The starting design was a 122-residue nanobody set against a DUF4258 domain-containing protein from Candidatus Giovannonibacteria. All structures and binding effects described here were model predictions, and experiments might show something different.

Target sequence: MDYELTRHAKERMTERRISEKLLESAILHPNKLLYDEKDKIMFKKLYAGDKRLLIVVAERAKNNLKIITIIDTSKPEEYL

Starting nanobody: QVQLQESGGGLVQAGGSLRLSCAKSGRISSNTVMGWFRQAPGKEREFVAAITWGDGNTNYADSVKGRFTILRDKGMNTAYLQMNSLEPEDTAVYYCAAGTRLSSDEFFYTFWGQGTQVTVSS

The two are predicted to dock like this:
């Protein structure tokens, strides 16, 4: 899986202590995958016993994904 | 299936007003966003206005600030776009959109209406 992190995405991951393993899990095995009207993709991954939701927003590039930002929340219902 | 039911388009003289409506089926949560985009012939679709369902925060394109107002009716699961002081340049197909708020200014739109024509004559 080829992806790159923007500075913003790296900062969000560090701030929220999100491991690259969890990020990769969301990309490879999302609970839900959504597309916007352009080239962005949203990956939704429940974790921690389905009590938390990681949202990964990426932009499709030539041969990889550009990770734009992440949202980590303890309130999955607010995004479902 | 999520559906967006648009209405309210039509023909109006410059300086006039129209109100667009968009009713959303299915679940709406506090981070749901609803909004409008528009597309004139030969141009790219452009953002017009959005409202976040939980807190009611709004965002507007610079070209419509002061003239357009987006509103929500939580009981009807319906967003409205009040368009005042319409100009010929506002002529376009207006599309309702729904999605998820990513931040105060960033949105991810997943669902789209079929569009309604707004024509402003001089």
């Amino acid at each position: 899986m080829d992806y790159e992190l923007t500075r913003h995405a790296k900062e969000r991951m560090t701030e929220r202590r999100i491991s690259e393993k969890l990020l990769e899990s969301a990309i490879l095995h999302p609970n839900k995958l959504l597309y916007d009207e352009k080239d962005k993709i949203m990956f939704k991954k429940l974790y921690a016993g389905d009590k938390r939701l990681l949202i990964v927003v990426a932009e499709r590039a030539k041969n990889n994904l550009k990770i734009i930002t992440i949202i980590d929340t303890s309130k999955p219902e607010e995004y479902l | 299936q999520v559906q967006l039911q648009e209405s309210g388009g039509g023909l109006v003289q410059a300086g006039g007003s129209l109100r667009l409506s968009c009713a959303k089926s299915g679940r709406i949560s506090s981070n749901t966003v609803m909004g409008w985009f528009r597309q004139a012939p030969g141009k790219e679709r452009e953002f017009v206005a959005a409202i976040t369902w939980g807190d009611g925060n709004t965002n507007y394109a610079d070209s419509v600030k002061g003239r357009f107002t987006i509103l929500r009716d939580k009981g009807m699961n319906t967003a409205y776009l009040q368009m005042n002081s319409l100009e010929p340049e506002d002529t376009a197909v207006y599309y309702c959109a729904a999605g998820t708020r990513l931040s105060s200014d960033e949105f991810f739109y997943t669902f789209w209406g079929q569009g309604t024509q707004v024509t402003v004559s001089s």

Residues were numbered sequentially along each chain, without an antibody numbering scheme. The binder's CDR3 lay across the target's strands. There, Phe108 packed against target Leu34, Tyr35, Asp36, Lys40, Ile41, Met42 and Val57, while binder Leu102 touched Val57, Thr110 touched Leu34, and Thr100 met Met42 and Tyr79. CDR1 reached a helical stretch of the target, where binder Ser29 and Asn31 hydrogen-bonded to the backbone of Glu78. Framework Trp112 rested on target Glu37. This design served as the first running best.

## Mutant 1: F108Y

F108Y seemed to diminish predicted affinity, so phenylalanine stayed. Tyrosine adds only a hydroxyl to this CDR3 ring, yet the mutant had no reliable pose. The ring sat closely against the target's strands around Leu34 and Met42, where a hydroxyl may have lacked room or a hydrogen-bond partner.

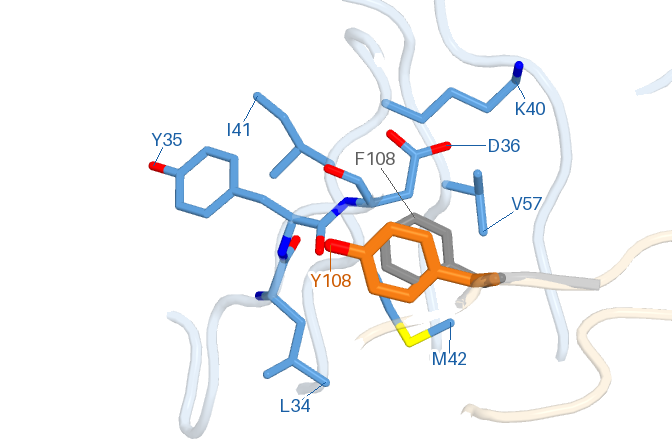
F108Y laid onto the earlier pose near target Leu34, Met42 and Val57, with the old side chain gray, the new one orange and target residues blue. Throughout, dashed lines are the polar contacts of just the one model drawn; the description keeps to bonds found in a majority of the models.

## Mutant 2: R27E, T100V, L102I

Together, R27E, T100V and L102I were neutral for predicted binding and were not carried forward. The pose nevertheless shifted. In CDR1, Arg27 had only grazed target Glu77 and Leu80, whereas Glu27 formed a salt bridge with Lys75. In CDR3, Val100 kept target Tyr79 but exchanged Met42 for Ile71, and Ile102 added Thr69 to its Val57 contact. Binder Ser29 and Thr32 made new hydrogen bonds to the target helix, while earlier contacts from Ser29 and Asn31 disappeared. Gains and losses may have cancelled.

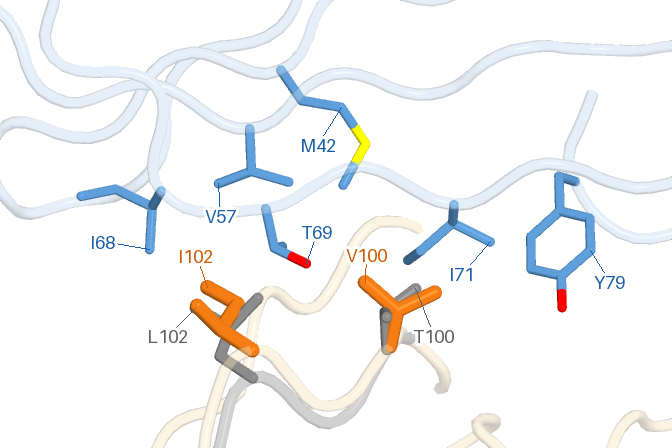
L102I and T100V near target Val57, Thr69, Ile71 and Tyr79, with the old binder laid onto the new pose.

## Mutant 3: T110L

For T110L, the computed verdict was detrimental, and the substitution was dropped. Thr110 in CDR3 had packed on target Leu34. Leucine might seem a natural partner for another leucine, but the mutant could not be placed with confidence. Its extra bulk or the missing hydroxyl may have mattered, though the contacts did not settle this.

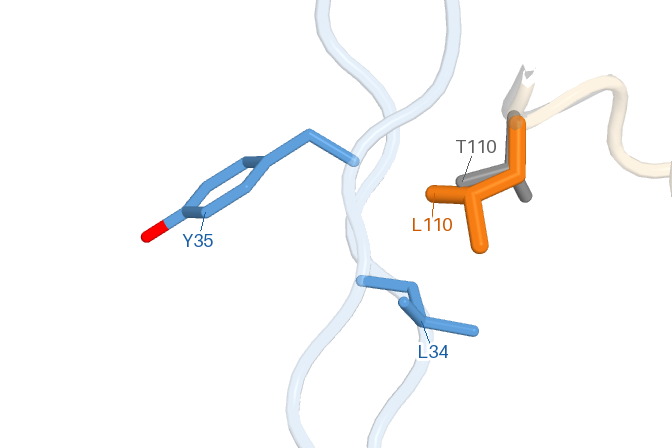
T110L laid onto the earlier pose beside target Leu34 and Tyr35.

## Mutant 4: R101W, T110P

The pair R101W and T110P underperformed the running best in predicted binding and was set aside. Binder Arg101 had only brushed target Ile71 and Tyr79, while Thr110 had rested on Leu34. No dependable pose emerged. Tryptophan brings a large rigid ring and proline restricts the backbone, so either could have disturbed CDR3.

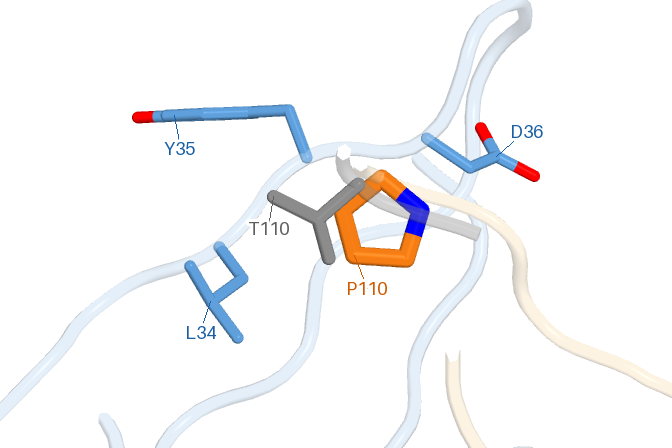
T110P beside target Leu34, Tyr35 and Asp36.

## Mutant 5: L102N

The model suggested that L102N left affinity far lower than before, so leucine was retained. Binder Leu102 had packed on target Val57, and the mutant had no convincing pose. Asparagine is close to leucine in size but ends in a polar amide. That group probably paid a price for shedding water against a valine that offered no side-chain hydrogen bond.

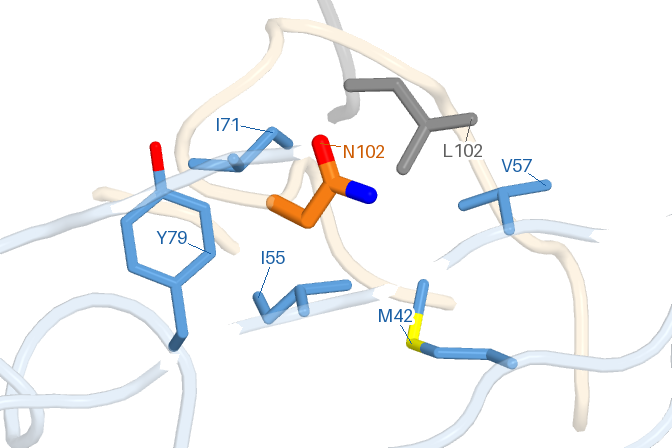
L102N laid onto the earlier pose near target Met42, Ile55, Val57, Ile71 and Tyr79.

## Mutant 6: S29L, L102Y, Y109T

S29L, L102Y and Y109T together appeared to impair predicted binding, and none was kept. Leucine at binder position 29 could not supply serine's side-chain hydrogen bond to the backbone of target Glu78. Tyrosine at 102 put a bulky ring where leucine had met Val57. Binder Tyr109 had made only glancing contact with target Tyr35, Asp36 and Glu37. With the pose uncertain, the loss could not be assigned to one substitution.

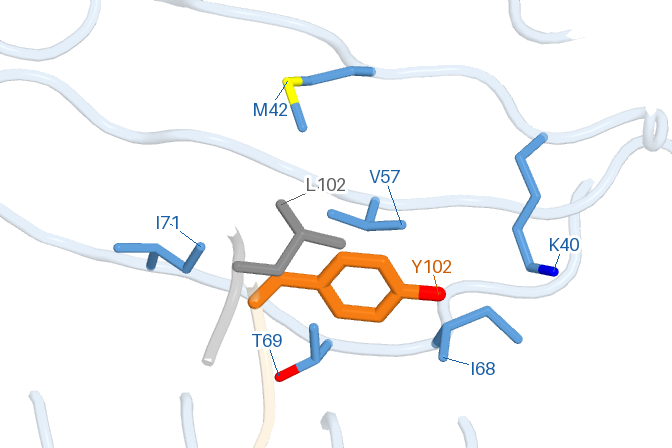
L102Y near target Lys40, Met42, Val57, Ile68, Thr69 and Ile71.

## Mutant 7: R27E, S30L

R27E with S30L seemed to enhance predicted affinity, and this mutant became the running best. Both CDR1 positions had previously just skimmed the target. Now Glu27 packed on target Leu80, and Leu30 on Glu78. Acidic and nonpolar side chains can both pack through their carbon atoms, so closer contact was a plausible explanation. No salt bridge appeared in this pose, and the contribution of each substitution remained unknown.

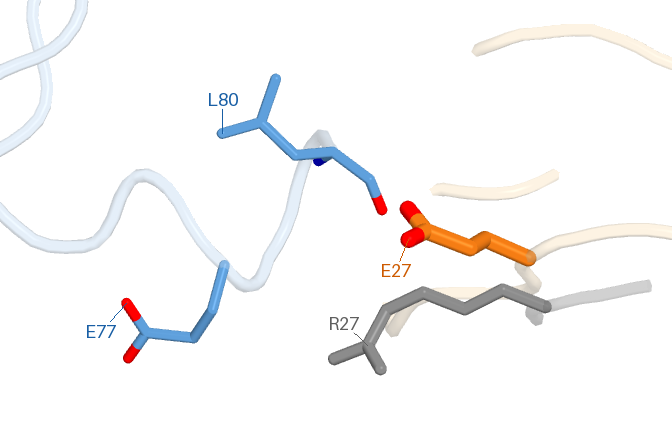
R27E beside target Glu77 and Leu80.

## Mutant 8: T110H

The T110H change hurt predicted binding and was not adopted. Histidine packed on target Leu34 just as threonine had, and neighboring binder Phe111 gained a contact with the same residue. The contacts did not explain the decline, a reminder that more touching need not mean a better interface.

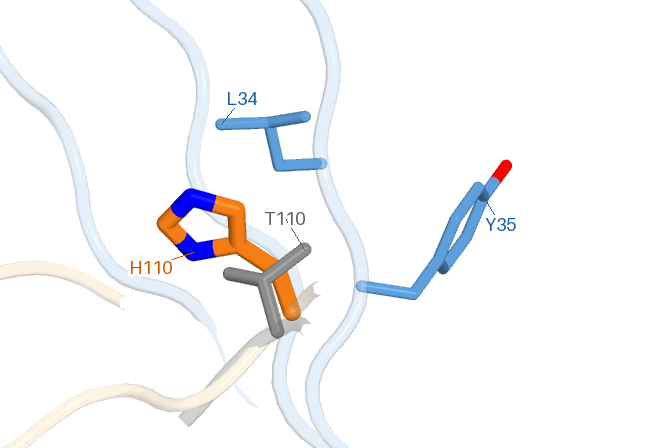
T110H beside target Leu34 and Tyr35.

## Mutant 9: E27R, M34V, T100L

For E27R, M34V and T100L combined, the computed verdict was strongly detrimental, leaving the running best unchanged. The mutant reversed the charge of binder Glu27, which had touched target Leu80, and enlarged Thr100, which had lain against Met42 and Tyr79. Binder Met34 had no consistent target contact, although shortening it could have altered the support beneath the loops. No trustworthy pose remained to distinguish these possibilities.

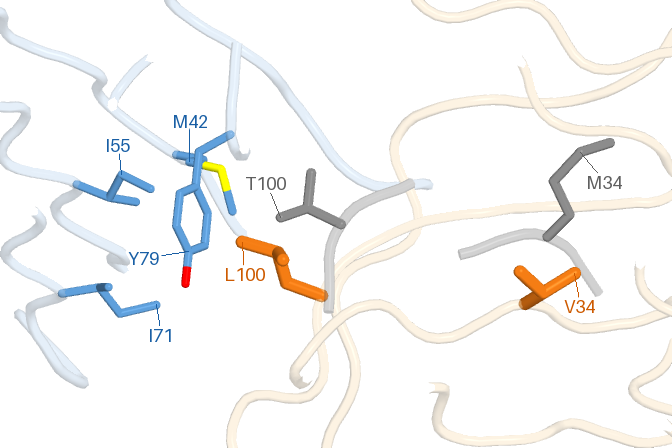
T100L and M34V, shown with target Met42, Ile55, Ile71 and Tyr79.

## Mutant 10: T100V, T110H, F111V

The set T100V, T110H and F111V outperformed the running best in predicted binding and replaced it. The pose shifted, and binder His110 left target Leu34 to pack on Met42 and Tyr79 and hydrogen-bond to Lys44. Val100, shaped like threonine but nonpolar, packed on target Ile71 and Tyr79. Position 111 had no stable target contact before or after.

Binder Ser29 and Leu30 lost earlier contacts with target Glu78. In exchange, framework Val2 packed on Glu78 and Tyr79 and formed a backbone hydrogen bond with Leu80. Since T110H alone had been unfavorable, histidine's value probably depended on the accompanying substitutions and the new pose.

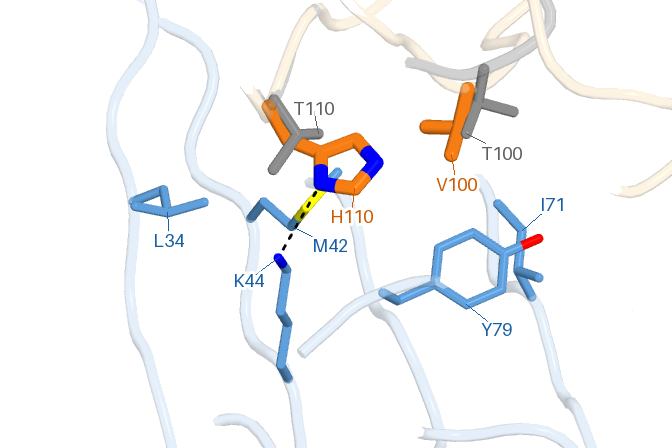
T110H and T100V near target Leu34, Met42, Lys44, Ile71 and Tyr79, with the old binder laid onto the new pose.

## Mutant 11: H110I

The model suggested that H110I left affinity much lower than before, so histidine stayed. Isoleucine could offer neither the hydrogen bond to target Lys44 nor a flat ring against Met42 and Tyr79, and the pose became unreliable. Together with T110L, this suggested that a purely aliphatic side chain suited this position poorly.

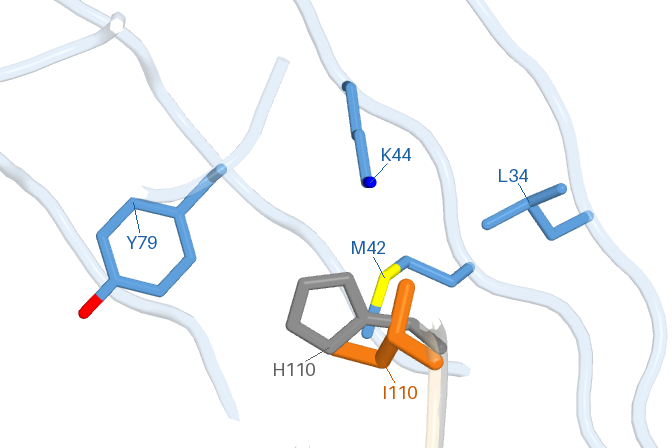
H110I laid onto the earlier pose near target Leu34, Met42, Lys44 and Tyr79.

## Mutant 12: F108H

F108H appeared to impair predicted binding severely and was discarded. In the running best, Phe108 still lay against target Leu34 through Asp36 and Lys40 through Met42. The mutant yielded no credible pose. Histidine is aromatic but smaller and more polar, so, as with tyrosine, polar ring atoms may have been unwelcome here.

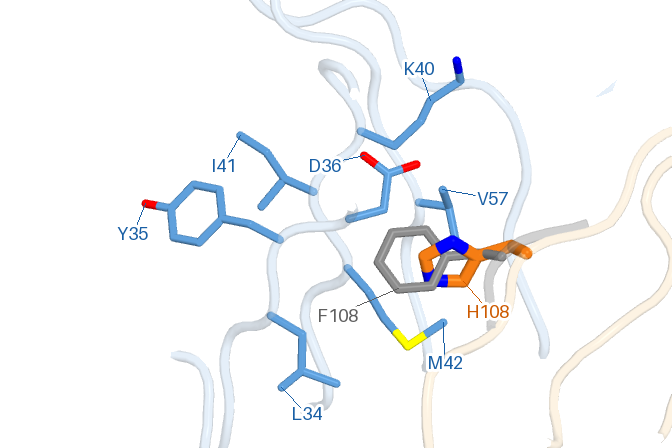
F108H laid onto the earlier pose near target Leu34, Asp36, Lys40 and Met42.

## Mutant 13: F108L

F108L seemed to diminish predicted affinity sharply, and phenylalanine was again retained. Leucine preserved nonpolar character, yet no secure placement was found on the strands that Phe108 had covered. Hydrophobicity alone was apparently insufficient, and the ring's broad, flat shape probably mattered too.

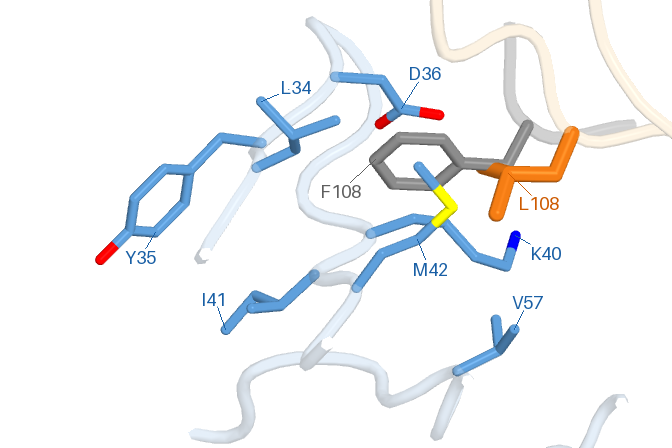
F108L near target Leu34, Tyr35, Ile41, Met42 and Val57.

## Mutant 14: G26R, R101G, F108P

The combination of G26R, R101G and F108P hurt predicted binding badly and was not kept. Binder Gly26 and Arg101 had been marginal contacts, with target Glu77 and Thr69 respectively, whereas Phe108 had packed extensively. The pose was unresolved. Losing the ring was the likeliest cause given the single mutants at 108, although changes in loop flexibility could have contributed.

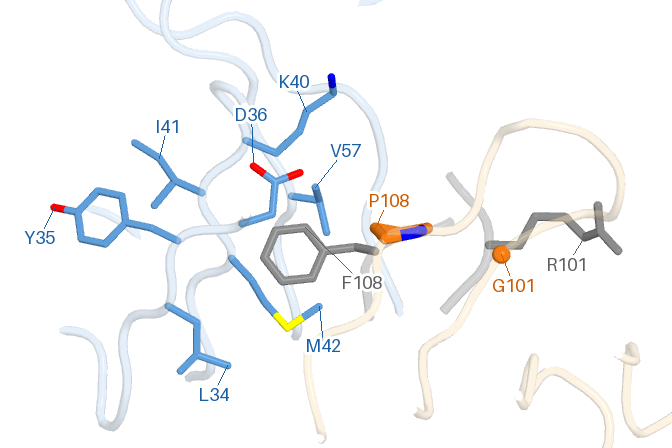
F108P and R101G laid onto the earlier pose, with target Leu34, Asp36, Lys40 and Met42.

## Mutant 15: E27R, H110I

For E27R with H110I, the computed verdict was highly detrimental, and the running best stood. In that design, binder Glu27 formed a salt bridge with target Lys75, so arginine would have faced a like charge. His110's bond to target Lys44 was also sacrificed, and no firm pose was obtained. Because H110I alone had caused a large drop, the cost of E27R could not be judged.

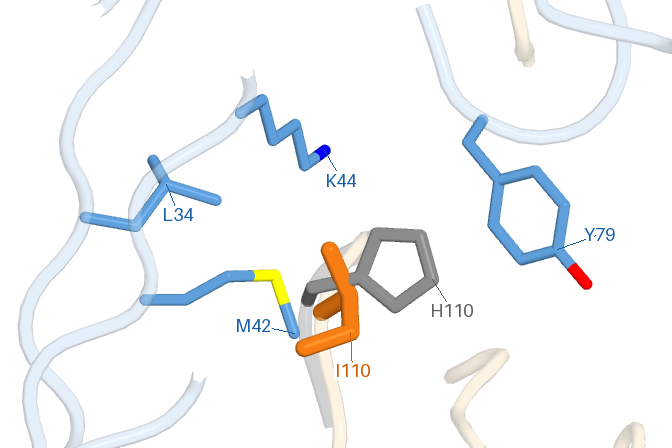
H110I laid onto the earlier pose beside target Leu34, Met42, Lys44 and Tyr79.

## Mutant 16: L102I

L102I outperformed the running best in predicted binding and was carried forward. Binder Leu102 had packed on target Lys40 and Val57, and isoleucine kept both while adding Thr69. Moving the branch nearer the backbone probably improved the fit without adding polarity or bulk. This substitution had been part of the neutral second mutant, but here its effect was isolated.

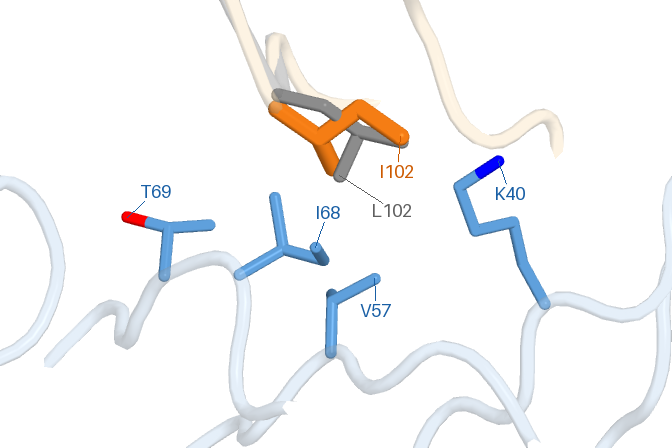
L102I near target Lys40, Val57, Ile68 and Thr69.

## The resulting design

Mutant 16 was the overall best, carrying R27E, S30L, T100V, L102I, T110H and F111V. It was predicted to bind far better than the starting design, although confidence in its interface was only moderate.

Final nanobody: QVQLQESGGGLVQAGGSLRLSCAKSGEISLNTVMGWFRQAPGKEREFVAAITWGDGNTNYADSVKGRFTILRDKGMNTAYLQMNSLEPEDTAVYYCAAGVRISSDEFFYHVWGQGTQVTVSS

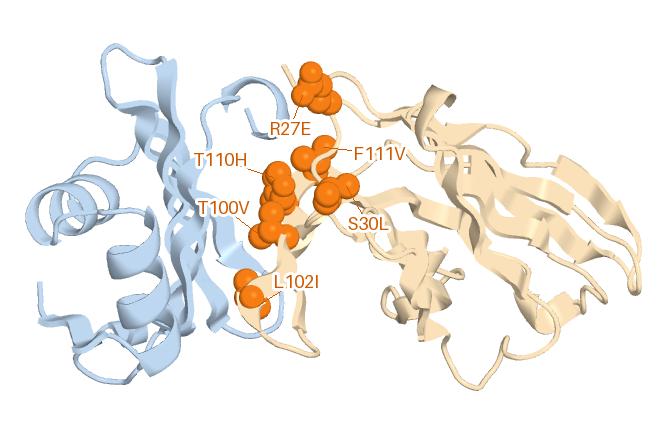
The whole final complex, with the target pale blue, the binder pale orange and side chains that differ from the start as orange spheres.

## What the target wanted

The predictions favored a CDR3 fitted closely to the target's strands. Binder position 108 needed phenylalanine's flat, nonpolar ring against the patch around Leu34 and Met42. Position 102 favored an aliphatic side chain, best isoleucine, against Val57 and Thr69. Histidine at 110 joined packing on Met42 and Tyr79 with a hydrogen bond to Lys44, but was favored only alongside Val111 and Val100, the latter resting on Ile71 and Tyr79.

Around this core, the final model paired binder Glu27 with target Lys75, Glu106 with Lys40, and Arg45 with Glu37. Binder Val2, Lys24, Ser29 and Thr32 held the stretch from Glu78 to Leu80 through packing and hydrogen bonds, though none of these surrounding contacts was tested alone. The predictions argued against tyrosine, histidine or leucine at 108, a polar amide at 102, and purely aliphatic side chains at 110.